The target, a bacteriocin immunity protein from Gammaproteobacteria: MSNKSILERLLIEIKKYEAAPKDRDEFAARFTSAIEALEAIPYSVLQESRDWQYRIEMEGYFNEEGFESENEVVIPKLKNWVRDLIQKYS

The starting design, a minibinder of 91 residues: SDEERKEIKKRLERRLKMVRRRKENVKEKIERTDSKEKKKKLKEILKMIEKLEKMVEKAIKDVEKGKYSKKKREEILAVMAALFAAIEDVN

This is the structural model for those sequences.
């Protein structure tokens, strides 16, 4: 499977999560697995993906504790990050 | 209730998995960082993560014994927030 195909599928999964946020830990794991499946990417991209995974998990943790969701701010930035990867590494 | 206790324990176990994964990620980042100053900051973050890991492990045991309090929950939350801020500062 090409980098482009992997990343386009990932963007679809992110949009689905944005519309109906649930199963956050499963989403975060699929996100990281998709990035790990890419070929010929710098280690810095892997580091960034782990930071994204952490942000998603922390948003959920704070939301469970009664804080307002930050998904309206975080998820658009995540989509843009993935779009940049498509441009660079497809 | 038993159901409430089981749910609190499940949440803490998810938090423990997250904390342990982050611990390993930070260890790897330390190994790959050349900057002495950034490496020092990451080592301080690692100490915070290790403290948090111990707190969550103890909290899981405390829940099983019926000793998990609102005060203990708030202490963990405060360390989680401080850790998140510290990690964002390094990046």
């Amino acid at each position: 499977m090409s980098n482009k195909s992997i990343l386009e599928r990932l963007l679809i999964e992110i949009k689905k999560y944005e519309a109906a946020p649930k199963d956050r830990d499963e989403f975060a794991a699929r996100f990281t697995s998709a990035i790990e499946a890419l070929e010929a990417i710098p280690y810095s991209v892997l580091q960034e993906s782990r930071d994204w995974q952490y942000r998603i998990e922390m948003e959920g943790y704070f939301n469970e504790e009664g804080f307002e969701s930050e998904n309206e701010v975080v998820i658009p930035k995540l989509k843009n990050w993935v779009r940049d990867l498509i441009q660079k590494y497809s | 209730s038993d159901e409430e206790r089981k749910e609190i324990k499940k949440r803490l176990e998810r938090r423990l998995k997250m904390v342990r994964r982050r611990k390993e990620n930070v260890k790897e980042k330390i190994e790959r960082t050349d900057s002495k100053e950034k490496k020092k900051k990451l080592k301080e973050i690692l100490k915070m993560i290790e403290k948090l890991e111990k707190m969550v492990e103890k909290a899981i045991k405390d829940v099983e014994k019926g000793k998990y309090s609102k005060k203990k929950r708030e202490e963990i939350l405060a360390v989680m927030a401080a850790l998140f801020a510290a990690i964002e500062d390094v990046n």

The site is mostly helical and rich in acidic and aromatic side chains. Target Y43, Q47 and R50 lie at one end, D51, Y54, R55, E57 and M58 in the middle, and Y61, F62, E64, E65 and the loop residue F67 at the other end, with D25 nearby. The binder meets this surface with its first and third helices.

All contacts and outcomes here are computed, not measured: they come from predicted structures assessed at the interface. Each candidate is made from and compared with the parent sequence, meaning the best design so far.

What happens with N25F/E88Y, which introduces two aromatic rings? Binder N25, in the first helix, rests against target R50, while binder E88, in the third, forms a salt bridge with target R55.

Prediction: The pair is predicted to be harmful. F25 touches target Q47, R50 and D51, and Y88 hydrogen-bonds to R55, but the salt bridge is gone and binder E28 no longer lies against target Y43. These losses may outweigh the added surface, though neither substitution can be blamed alone.

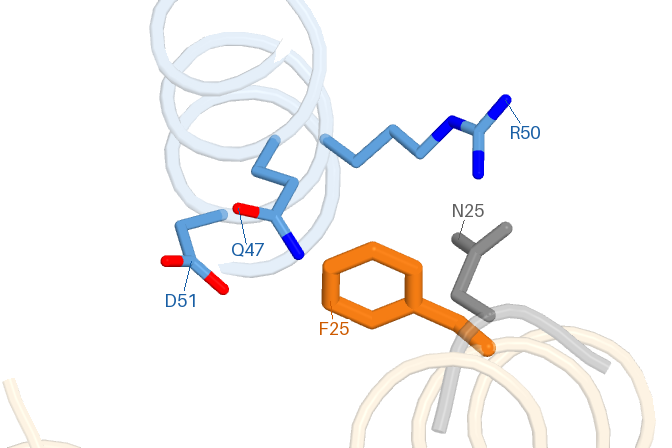
N25F beside target Q47, R50 and D51, with the old side chain gray, the new one orange and target residues blue. Here and below, any dashes link polar atoms that lie close in one sampled model; only those that persist from model to model count as bonds in the text.

What does reversing a charge with R14D do? Binder R14, in the first helix, pairs with target D25 and E64, but also sits close to the positive target R24.

Prediction: Predicted affinity is lower. D14 only grazes target Y61 and has no salt bridges. The acidic neighbors probably matter more to this position than any repulsion from R24.

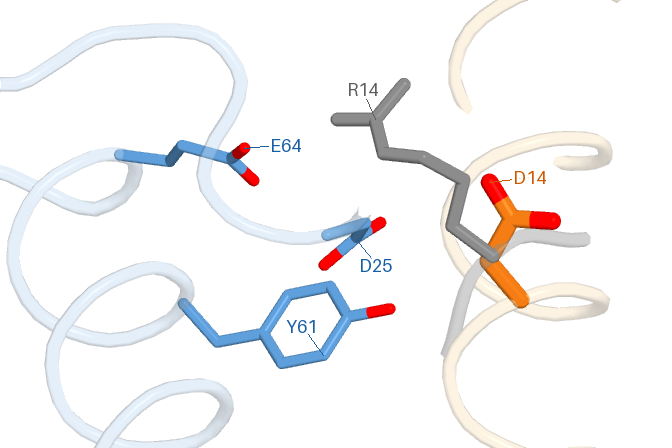
R14D with target D25, Y61 and E64.

How does the shorter side chain of R21S fare? In the first helix, binder R21 lies along target Q53 and forms a salt bridge with E57.

Prediction: The substitution is predicted to be harmful. S21 has no stable contact with the target, presumably because serine has neither the reach nor the charge to engage E57.

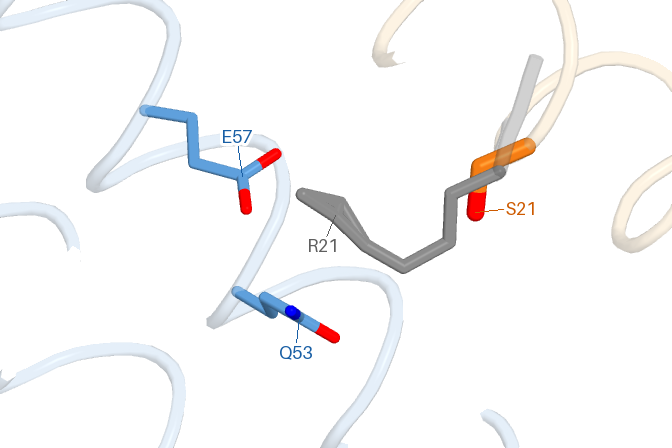
R21S with target Q53 and E57.

What follows from R15F? Binder R15, also in the first helix, leans on target Y61 and pairs its charge with target E65.

Prediction: This candidate has lower predicted affinity. F15 still meets Y61, but a phenyl ring cannot replace the salt bridge. New packing elsewhere, of binder R73 against target E65 and binder M80 against target F62, apparently does not compensate.

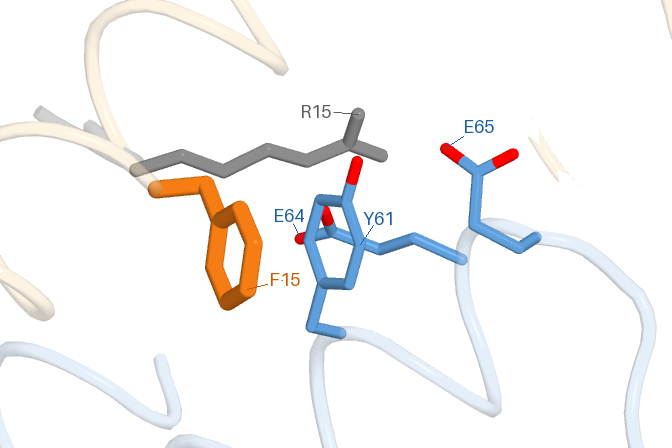
R15F with target Y61, E64 and E65.

And R32V, farther along the same helix, where binder R32 rests against target Y43?

Prediction: The change is predicted to be harmless but no real gain, so the parent sequence stays. V32 keeps the contact with Y43, suggesting that this contact needs some nonpolar surface more than it needs a charge.

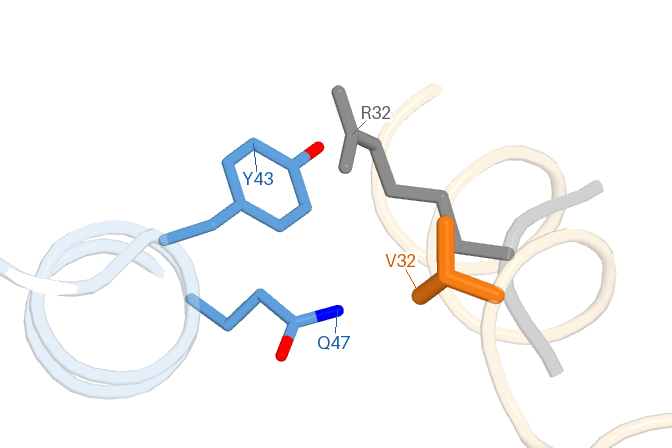
R32V with target Y43 and Q47.

What about N25S/R32M, both in the first helix? Binder N25 touches target R50, and binder R32 touches target Y43.

Prediction: Predicted affinity is lower. M32 holds on to Y43, but S25 scarcely reaches R50, and binder E28 loses its packing against Y43. Since position 32 tolerates valine, the serine is the likelier cause, although neither substitution is tested alone.

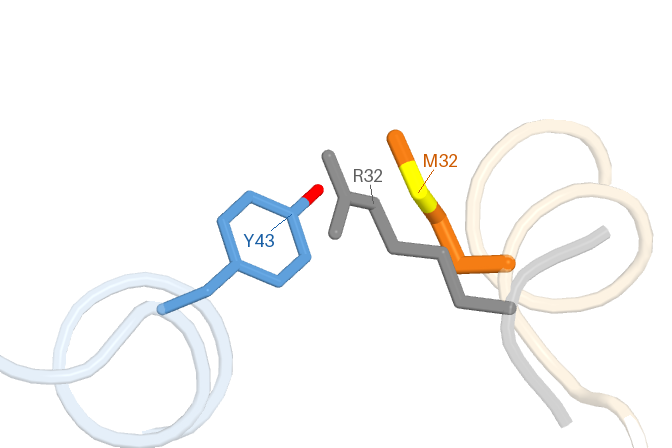
R32M with target Y43.

How does tyrosine compare with arginine in R15Y? Binder R15 again starts out against target Y61, with a salt bridge to E65.

Prediction: Predicted affinity is about the same, and the substitution is not kept. Y15 lies against Y61, while binder R11 picks up a salt bridge to E65. That replacement, absent with phenylalanine, may explain why the two rings fare differently.

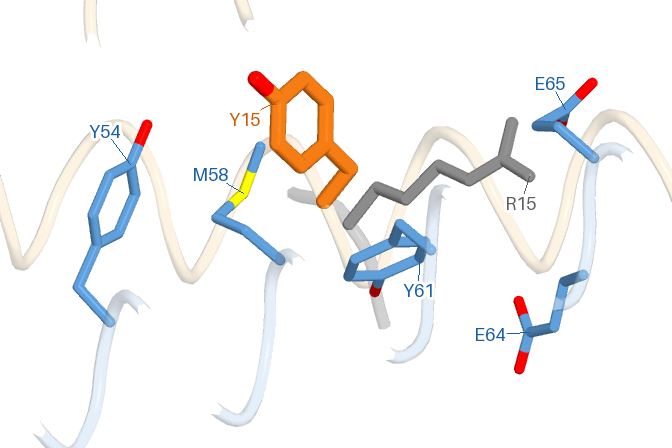
R15Y with target Y54, M58, Y61, E64 and E65.

What does N91M do at the binder's tail? N91 sits in a loop and hydrogen-bonds to target D51.

Prediction: It is predicted to be neutral, leaving the parent sequence in place. M91 gives up the hydrogen bond and settles against target D51 and R55. The exchange may be even, or the chain end may simply contribute little.

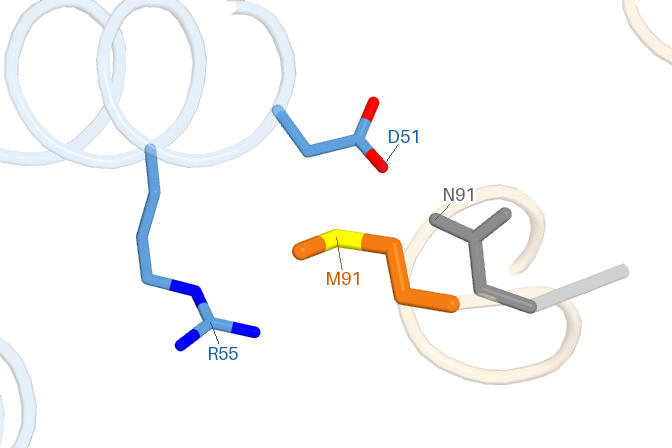
N91M with target D51 and R55.

What if one hydrophobic residue replaces another, as in M80I? Binder M80, in the third helix, nestles against target M58 and Y61.

Prediction: The swap is predicted to be harmful. I80 keeps both partners and adds target F62, and the binder's first helix gains contacts with target D25 and E64. The contacts do not explain the decline; perhaps branched isoleucine fits less comfortably than flexible methionine.

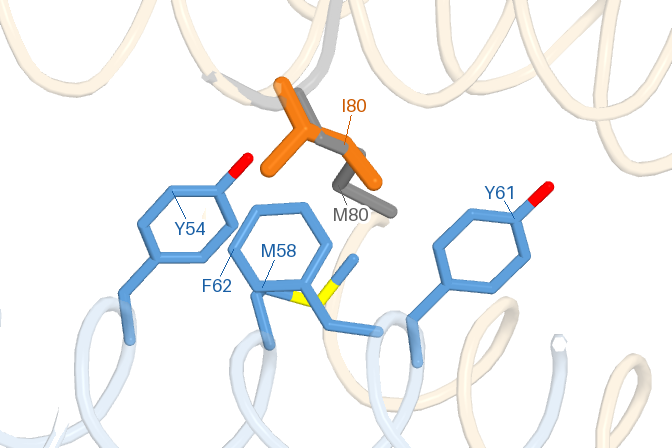
M80I with target Y54, M58, Y61 and F62, the old binder laid onto the new pose.

What comes of moving an arginine one turn along the first helix with R15V/M18R? Binder R15 engages target Y61 and E65, and binder M18 lies against target E57 and M58.

Prediction: Predicted affinity is far lower. The binder cannot be placed reliably, so there are no new contacts to interpret. Losing the E65 salt bridge while crowding a long, charged side chain beside M58 is a plausible cause, but the two effects cannot be separated.

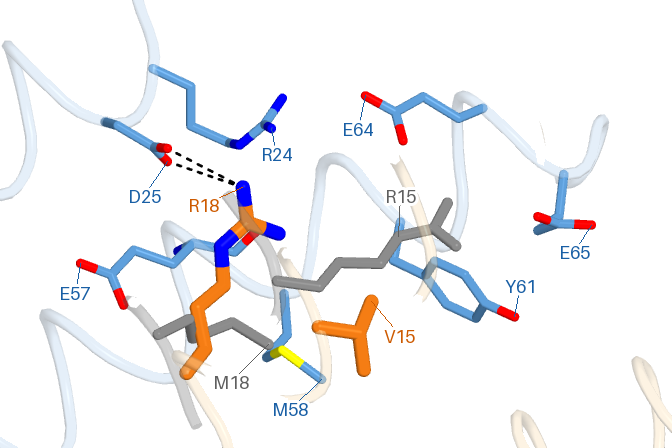
R15V/M18R with target R24, D25, E57, M58, Y61, E64 and E65.

How does removing a negative charge with E28N play out? Binder E28, in the first helix, touches and hydrogen-bonds to target Y43 and forms a salt bridge with target R50.

Prediction: It is predicted to be harmful. N28 merely brushes target Y43 and Q47. Although much of the site is acidic, this end presents an arginine and a tyrosine hydroxyl, which likely suit glutamate better than a shorter, neutral amide.

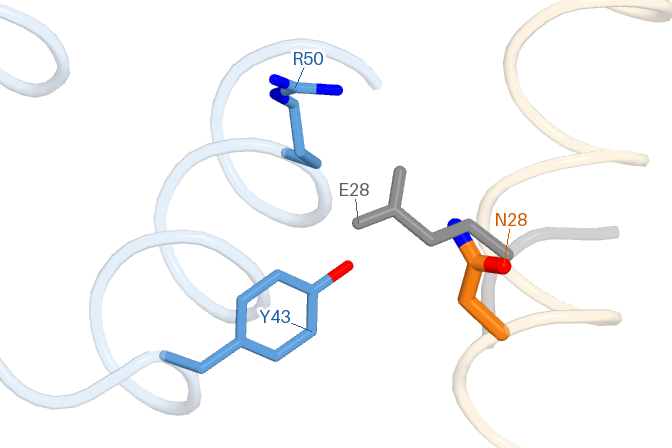
E28N with target Y43 and R50.

What does R32L bring to the spot where binder R32 meets the ring of target Y43?

Prediction: Predicted affinity is essentially unchanged, and the starting design remains the parent sequence. Leucine touches Y43 just as valine does, which again suggests that the arginine's charge is dispensable.

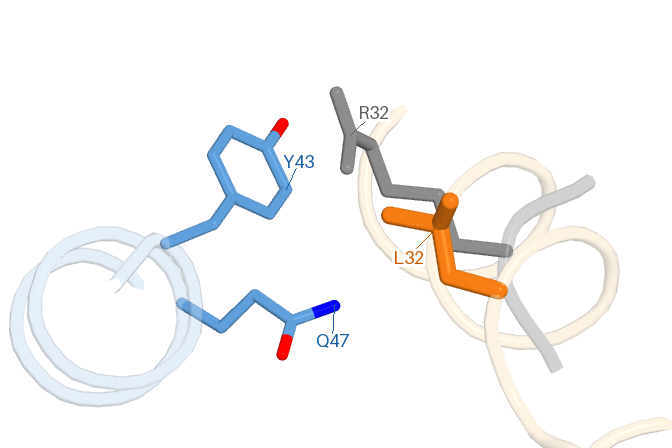
R32L with target Y43 and Q47.

What happens when M18H puts a polar ring in the first helix? Binder M18 is in contact with target E57 and M58.

Prediction: Predicted affinity is higher, and M18H enters the parent sequence. H18 leaves M58, sits among target D25, E57 and Y61, and hydrogen-bonds to Y61. A compact ring that can both pack and hydrogen-bond seems to suit these polar surroundings, even though binder L77 loses touch with Y61.

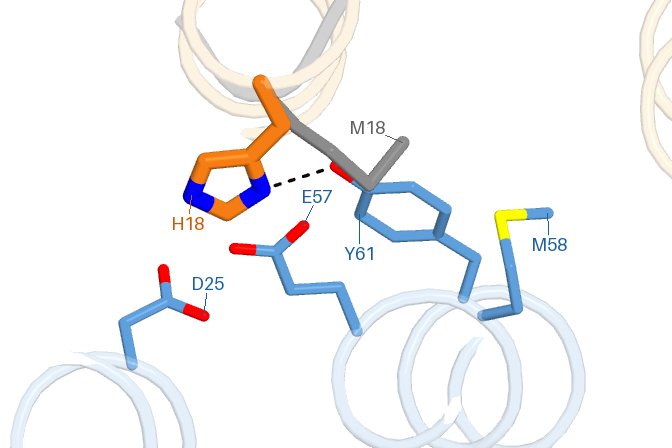
M18H with target D25, E57, M58 and Y61.

How does this parent sequence respond to R14E/N91L? Binder R14 has salt bridges to target D25 and E64, and binder N91, at the tail, hydrogen-bonds to target D51.

Prediction: The combination is predicted to be very harmful, and no trustworthy bound arrangement emerges. Given the outcomes of R14D and N91M, repulsion between E14 and the target's acids is the main suspect, though a contribution from the leucine cannot be excluded.

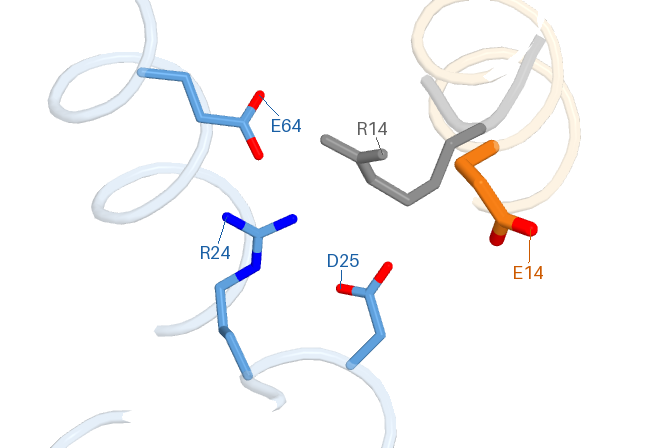
R14E with target R24, D25 and E64.

What about K29H, at a first-helix position where binder K29 rests against target Q47?

Prediction: The substitution is predicted to be helpful and is carried forward alongside M18H. H29 touches the same Q47, so the contacts offer no clear explanation. A ring may present a firmer surface than a flexible lysine.

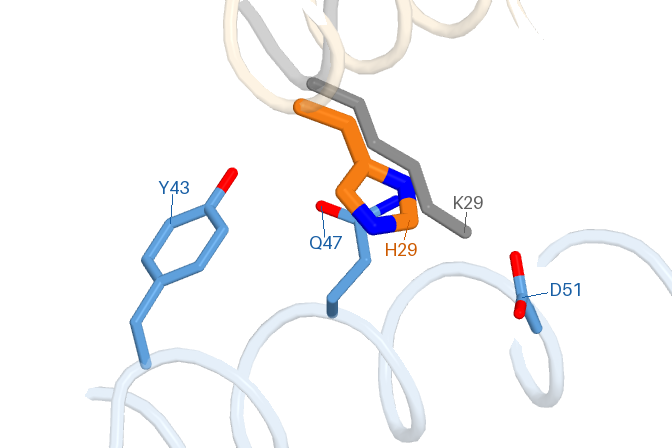
K29H with target Y43, Q47 and D51.

What if H18K/R21N shifts a positive charge along the first helix? Binder H18 touches target D25, E57 and Y61, with a hydrogen bond to Y61, while binder R21 touches target Q53 and pairs with E57.

Prediction: Predicted affinity is much lower. K18 takes over the salt bridge to E57 but loses Y61, N21 finds no lasting partner, and binder R14 lets go of target E64. Pairing with E57 seems insufficient to replace this wider network, and both substitutions may contribute.

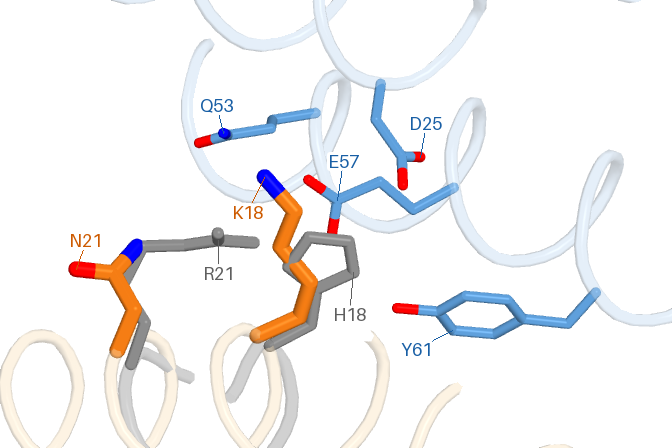
H18K/R21N with target D25, Q53, E57 and Y61.

What results from R32H/E74L, which alters opposite ends of the binding face? Binder R32 lies against target Y43, while binder E74, in the third helix, has no consistent contact with the target.

Prediction: Predicted affinity is far higher, and both substitutions join the parent sequence. H32 stays against Y43, and L74 reaches target E65 and F67. Binder H18 now hydrogen-bonds to target D25, and binder R22 moves its salt bridge from target D51 to E57 and hydrogen-bonds to Y61. Leucine plausibly adds nonpolar contact while removing a negative charge near E65, but neither substitution is tested alone, so the credit belongs to the pair.

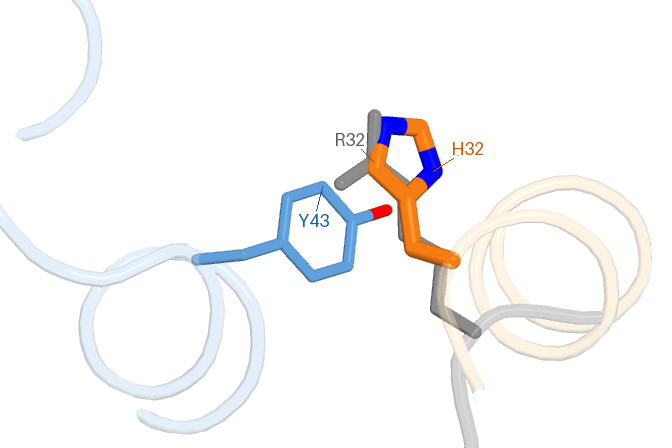
R32H with target Y43.

What does trimming a side chain with R14A do in this background? Binder R14 now touches target Y61 as well as pairing with D25 and E64.

Prediction: It is predicted to be harmful, so the arginine stays. A14 makes no sustained contact, and its binder neighbors also lose ground: R11 its packing against target E64, R15 its salt bridge to E65, and H18 its hydrogen bond to D25. Together with R14D, this suggests that arginine makes a contribution of its own, beyond sparing the site a negative charge.

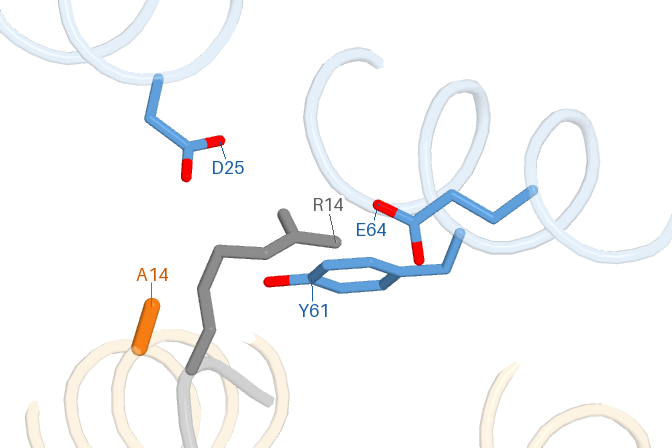
R14A with target D25, Y61 and E64.

The best design overall carries M18H/K29H/R32H/E74L. Its predicted affinity is far higher than that of the start, and its interface is modelled with confidence.

Its sequence: SDEERKEIKKRLERRLKHVRRRKENVKEHIEHTDSKEKKKKLKEILKMIEKLEKMVEKAIKDVEKGKYSKKKRLEILAVMAALFAAIEDVN

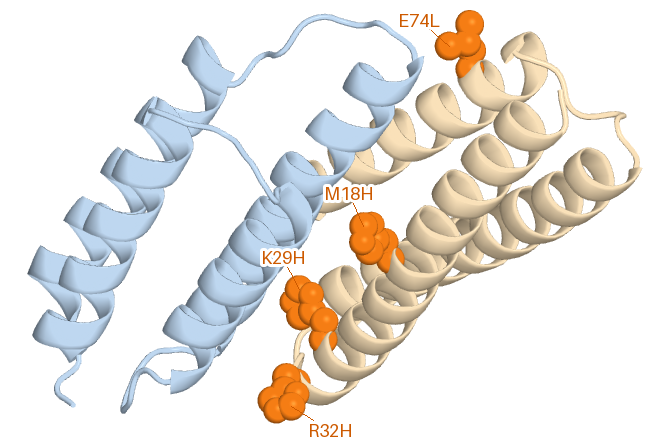
The whole final complex, with the target pale blue, the binder pale orange and the side chains that differ from the start as orange spheres.

What, then, does this target want from a binder? Along the first helix, the predictions favor charges matched to their local partners: binder R14 facing target D25 and E64, binder R21 facing E57, and binder E28 facing R50 and Y43. They favor histidine at binder position 18, hydrogen-bonding to target D25 and Y61, and at 29, beside target Y43 and Q47. Position 15 accepts arginine or tyrosine, while position 32 keeps its contact with target Y43 through a variety of side chains.

Along the third helix, the favored face is largely hydrophobic. Binder L74, introduced together with H32, meets target E65 and F67, and methionine is preferred to isoleucine at 80. Binder L77 lies against target Y61 and F62, binder F84 and I87 against Y54, and binder R73 pairs with E65, although no candidate varies these positions.

The predictions argue against an acid or alanine at 14, phenylalanine at 15, and short neutral residues at 21 or 28. They also disfavor the candidates that replace N25 or put lysine or arginine at 18, with the caution that each of those carries a second substitution.